# Reading a nanobody interface with Bradyrhizobium Bsr1458

The target, Bsr1458 protein: MIYVVATLTIKPETRAEFIAGATACIKETRKEPGNIAYDMHESVTDPTKMVFVEQWESAEALVPHRAMEHMKTFGRIAVKCFMAPPKVEIITPEKVETR

The starting nanobody (VHH): EVQLVESGGGLVQPGGSLRLSCAASGFPFELLPMSWVRQAPGKGLEWVATISGNGGTTDYVDSVKGRFTISRDNAKKSLYLQMNSLRAEDTAVYYCAANFGGFSRSPDAAVYRGQGTLVTVSS

Structure prediction before any mutation:
């Protein structure tokens, strides 16, 4: 089981288009084998920051995920919105403790 | 309009060298990982190499390691592949590809791909 945190910095004028594209991608990604959780969050302190927080059964699930048509469709929208390089962190937890 | 235009392919003898170029426009080139992928005659698409947006990280398929070098010039919005010690099995159409969401070794993960340039390695 892994977490992915993807931090994206987007042009303010593309915010509505970016959110619409992300929403469609989220809906389809949640149907993929090996996806446990997938959602995007807006930073409350920086309106240019969008953060995907994802949970997958294994890193192997990310290979087919990146080739899915909904990811390519979202990618074509997203790349025109970027102001900074995307930061993608793939996290293998030692332990997850839920309180 | 996004464009990726490859050039520099041609006919070369085994052991020879070629340098491929890809001119990019219509997207923030410097912000994306870029890849070279290839398709040999009658075969599927194969990932060759990837370079990070700032050029600081590279990765290669094992069969080309030590022979091929991927590089980029972000000021010129250009991607390069220096191919040395070429072999017959390197014969393919070579495509420039833009990736989304980070490094990928998948030849199918590109959001944009050019029309390709043919490299033929033959005696």

The site combines a helical surface of the target, including Arg66, Met71, Lys72, Phe74, Gly75, Arg76 and Val79, with the loop from Phe82 to Pro86 and nearby strand residues. The binder's CDR3 lies against the helical part, while CDR1 meets target Val79 and the loop. Numbering is sequential along each chain, with no antibody scheme applied.

All structures and binding changes here are computed predictions, not measurements. Each variant is compared with the parent, meaning the best design so far.

## The helical face and CDR1

If F100P is applied to the binder, predicted binding goes down. Phe100 in CDR3 rests against target Met71, Phe74, Gly75, Ala78 and Phe82, whereas proline reaches only Gly75. Binder Val111 also loses its contacts. Proline is probably too small for this hydrophobic patch and may reshape the loop.

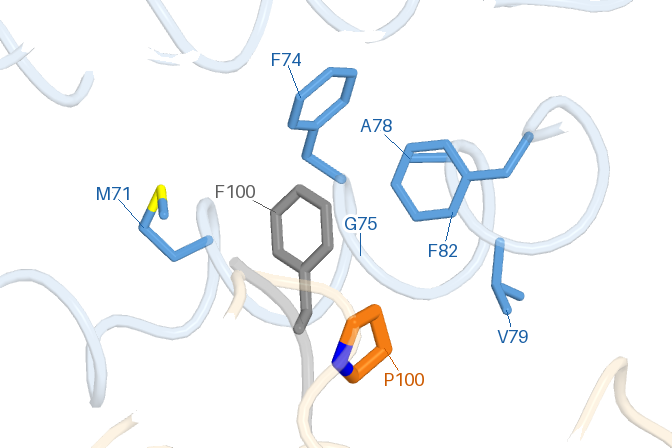
F100P, with the old side chain gray, the new one orange and target residues, including Met71, Phe74 and Phe82, blue. In every panel, a dashed line is a polar contact in that particular model; a bond that most other predictions lack is treated as absent in the text.

What is modeled next is L32W, and it appears to impair binding. Leu32 in CDR1 touches target Val79 and Phe82, but tryptophan keeps only Val79. Neighboring contacts shift, and binder Val111 loses its backbone hydrogen bond to target Arg76, suggesting that the large ring is awkward to accommodate.

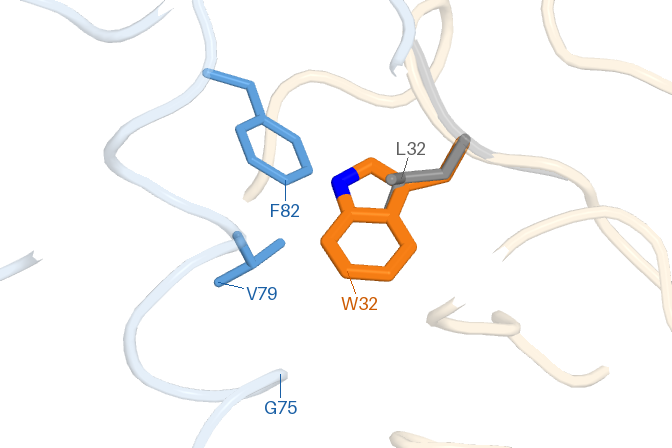
L32W beside target Gly75, Val79 and Phe82.

Carrying L31V and Y112E, the binder is expected to attach less firmly. The shorter Val31 in CDR1 gives up target Met83, and Glu112 in CDR3 gives up target Val79. Backbone hydrogen bonds to target Lys72 and Arg76 disappear too. Both swaps remove nonpolar surface, so either could be responsible.

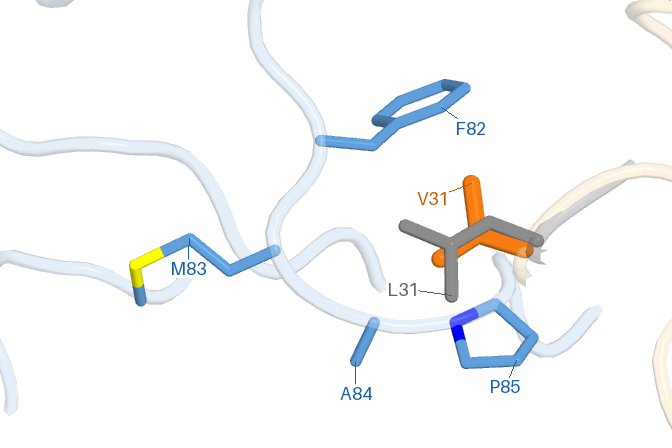
L31V beside target Phe82, Met83, Ala84 and Pro85.

Applied together, V111Q and Y112M are predicted to be detrimental. Methionine keeps tyrosine's target partners, Arg76 and Val79. The polar Gln111, however, only grazes the target, where valine sat against Gly75 and made the backbone bond to Arg76. Binder Phe100 also loses target Met71 and Ala78, so CDR3 seems to settle differently, though neither swap can be singled out.

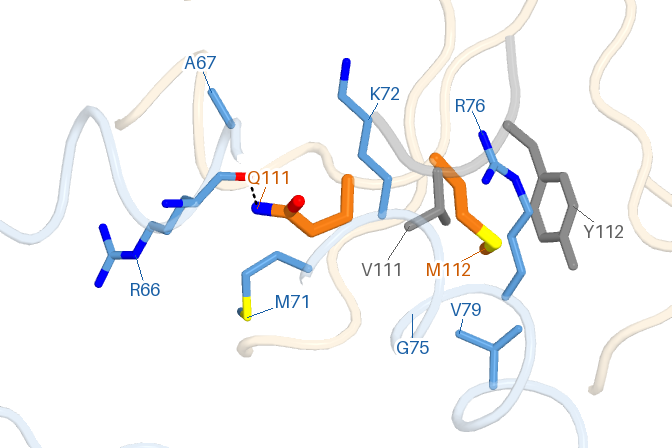
V111Q and Y112M with target Lys72, Gly75, Arg76, Val79 and their neighbors.

## The strand edge and the surrounding contacts

If G101L is applied, predicted binding goes up. Gly101 in CDR3 has no side chain and scarcely reaches target Val88. Leucine contacts both Val88 and Pro86, plausibly burying nonpolar surface that glycine leaves uncovered. This variant becomes the parent.

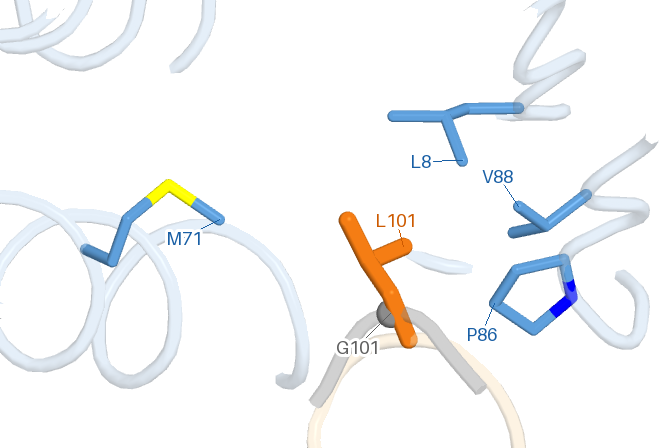
G101L near target Leu8, Met71, Pro86 and Val88.

The modeled pair here is G26L with V111Y, and it appears to impair binding severely. CDR1 position 26 only brushes target Lys80 with either residue. Tyr111 leaves target Gly75 and Arg76 for Met71 and Lys72, while binder Pro28, Phe100 and Leu101 all lose contacts. A bulky ring may fit poorly where valine lay close to the helix, although the pair does not isolate it.

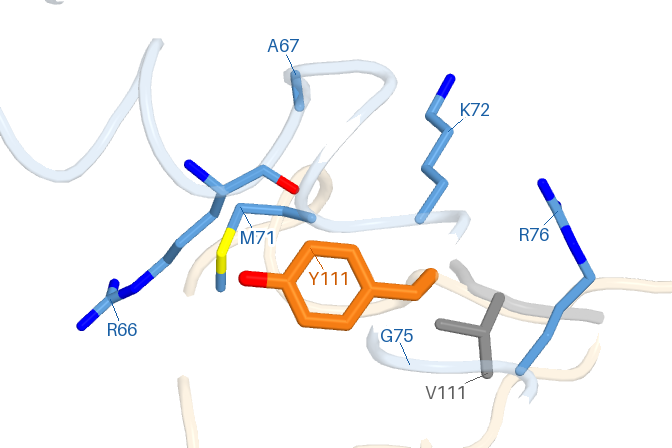
V111Y with target residues including Met71, Lys72, Gly75 and Arg76.

Carrying P28N and L31F, the binder is predicted to attach about as firmly as the parent. Phe31 covers the same target stretch as leucine, Phe82 through Pro85. Asn28 loses proline's contact with target Val79 and only skims Phe82. The swaps may be neutral or may cancel, and neither is carried forward from this variant.

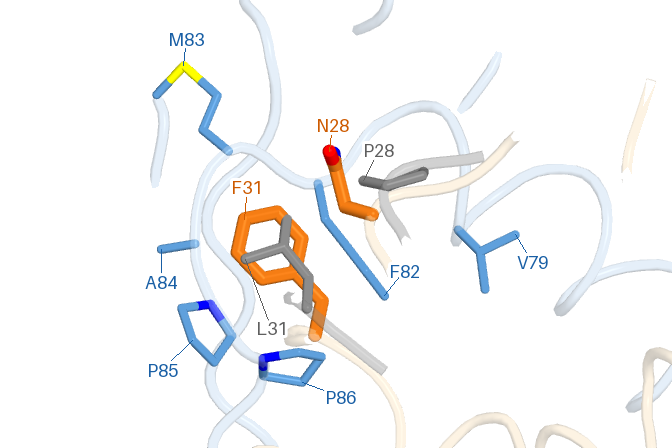
P28N and L31F beside target Val79 and the Phe82 to Pro86 loop.

Applied to the parent, F100K is predicted to be highly detrimental. The variant cannot be placed reliably on the target, so its contacts are unknown. A likely explanation is that lysine brings a charge into the hydrophobic patch while removing the ring that covered it.

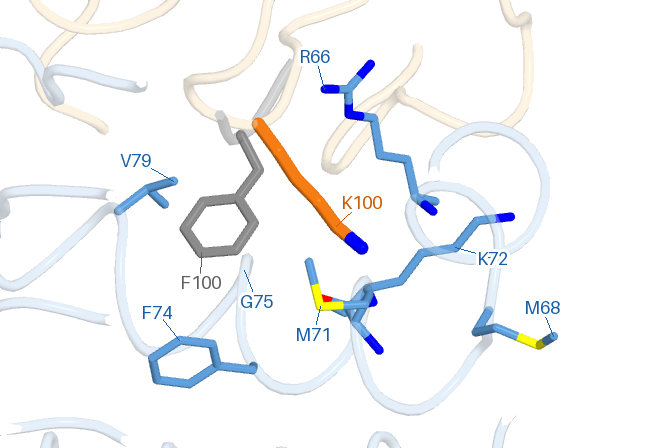
F100K laid onto the parent's pose, near target Met71, Phe74, Gly75 and Val79.

If L31I and L101V are applied, modeled binding goes down. Ile31 loses target Phe82, and Val101 keeps target Val88 but loses Pro86. Both residues remain hydrophobic but branch closer to the backbone than leucine, so shape or reach may be the issue at either position.

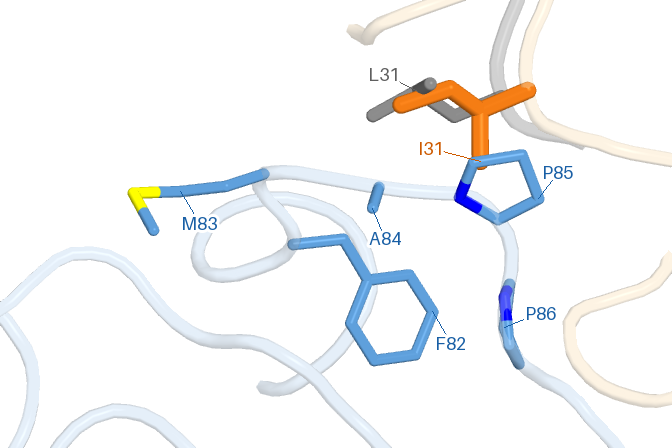
L31I against the target loop from Phe82 to Pro86.

What is modeled in this case is A110Y, and it appears to weaken binding greatly. Ala110 in CDR3 hardly meets target Lys72, and tyrosine finds no stable partner. Meanwhile, binder Phe100 loses target Met71 and Phe74, and binder Leu32 shifts from target Val79 to Pro86. The damage looks indirect, perhaps because the added bulk repositions CDR3.

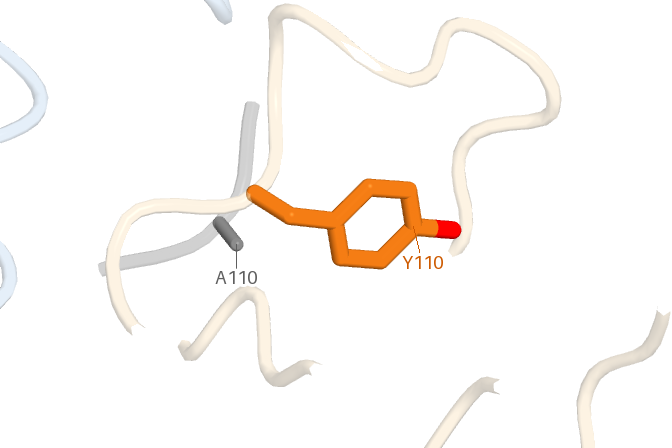
A110Y, with no target residue close enough to be drawn.

## CDR2 and the target's prolines

Carrying G53H, the binder is expected to attach more firmly. Gly53 in CDR2 has no consistent target contact, whereas histidine rests against Pro85. This probably extends the binder's coverage of the loop that CDR1 already holds. His53 joins Leu101 in the parent.

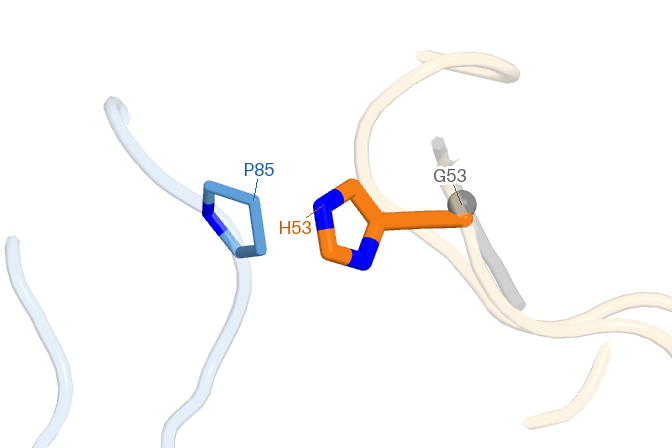
G53H beside target Pro85.

Applied to this parent, H53S is predicted to be roughly neutral. Serine also touches target Pro85, which suggests that a small side chain is enough and the histidine ring is not essential. The parent keeps His53.

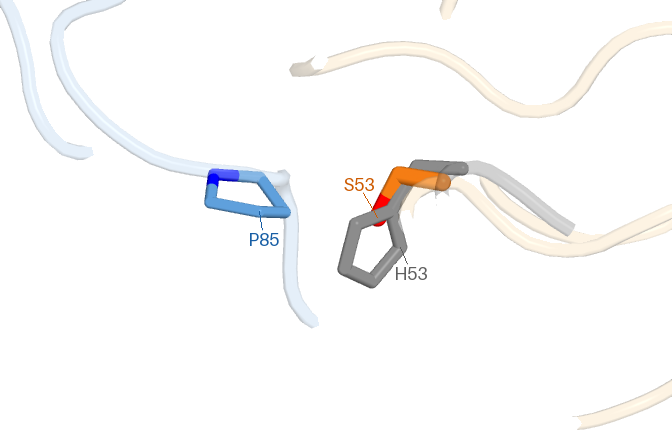
H53S beside target Pro85.

If L101V is applied alone, predicted binding stays about flat. Here valine reaches both target Pro86 and Val88, as leucine does. That points toward L31I as the liability in the earlier pair, with the caveat that the parent has since gained His53. Leu101 stays.

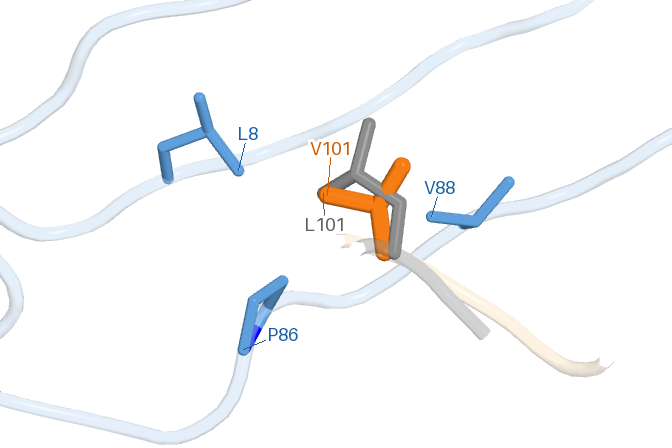
L101V near target Leu8, Pro86 and Val88.

## The charged helical residues and the loop

The model next takes H53I with D108L, and the pair appears to impair binding. Ile53 still touches target Pro85, and CDR3 position 108 retains its backbone hydrogen bond to target Lys72, so the contacts do not explain the drop. Removing a negative charge near that lysine is one possibility.

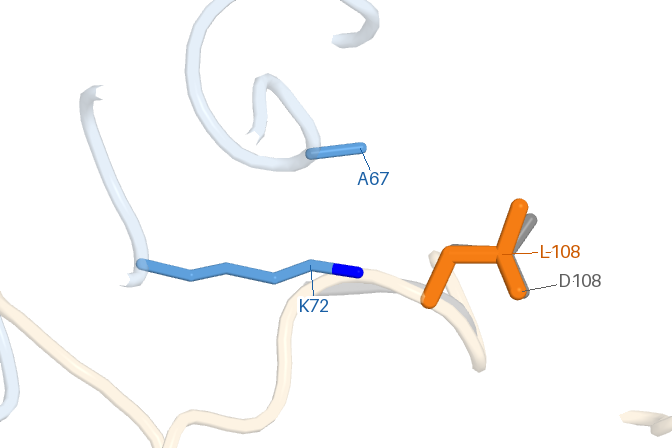
D108L near target Ala67 and Lys72.

Carrying Y112E alone, the binder is predicted to attach less firmly. Tyrosine lies against target Arg76 and Val79. Glutamate forms a salt bridge with Arg76 but leaves Val79, and binder Leu101 loses target Pro86 and Val88. The new charge pair apparently does not repay the lost nonpolar contact.

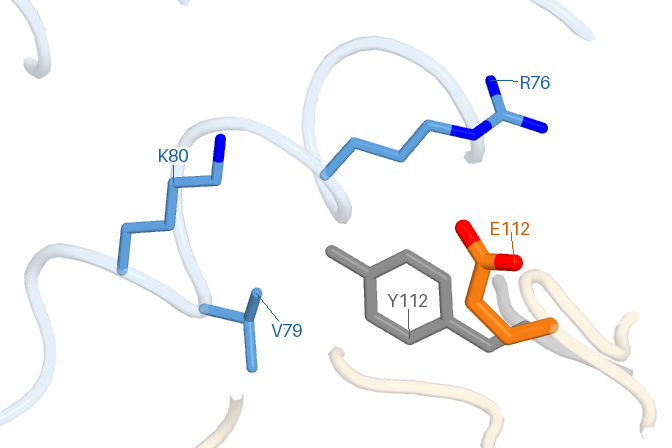
Y112E beside target Arg76, Val79 and Lys80.

Applied together, L31F and F103P are predicted to be beneficial, and both are kept. Phe31 retains leucine's partners, target Phe82 through Pro85. In CDR3, Pro103 loses the backbone hydrogen bond that Phe103 made to target Arg66, and Tyr112 loses target Val79. These contacts do not explain the gain. A broader ring at 31 or a stiffer CDR3 could help, but neither swap is tested alone.

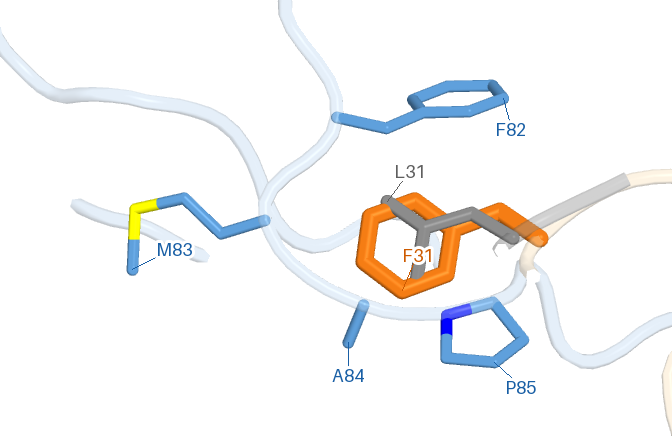
L31F against target Phe82, Met83, Ala84 and Pro85.

## The whole interface

The best design overall carries L31F, G53H, G101L and F103P. It is predicted to bind far better than the start, and its interface is modeled with confidence.

Its sequence: EVQLVESGGGLVQPGGSLRLSCAASGFPFEFLPMSWVRQAPGKGLEWVATISHNGGTTDYVDSVKGRFTISRDNAKKSLYLQMNSLRAEDTAVYYCAANFLGPSRSPDAAVYRGQGTLVTVSS

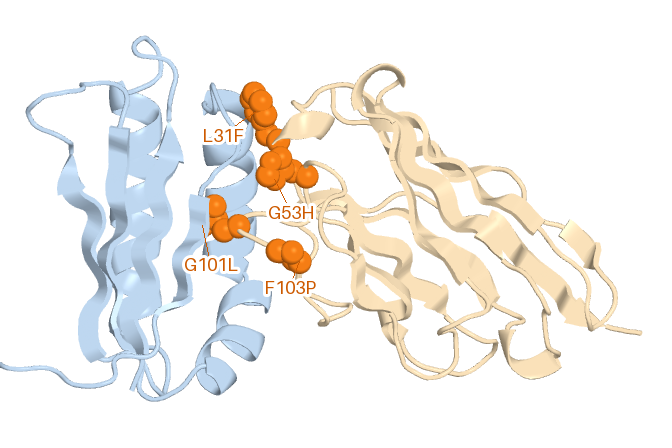
The final complex, with the target pale blue, the binder pale orange and side chains that differ from the start as orange spheres.

The predictions favor a mostly hydrophobic interface built around binder Phe100, whose ring covers the target patch around Met71, Phe74 and Phe82. Along the helix, they favor a compact Val111 against target Gly75, with its backbone bond to Arg76, and tyrosine over glutamate at 112. Toward the target's loop and strand, the preferred binder residues are leucine or phenylalanine at 31, leucine at 32, histidine or serine at 53, and leucine or valine at 101. Pro103 is supported only in company with Phe31.

The predictions argue against proline or lysine at binder position 100, large aromatics at 32 and 110, and probably bulky or polar replacements at 111. Several of these swaps cost contacts elsewhere in the binder, so check the whole interface whenever you change one side chain.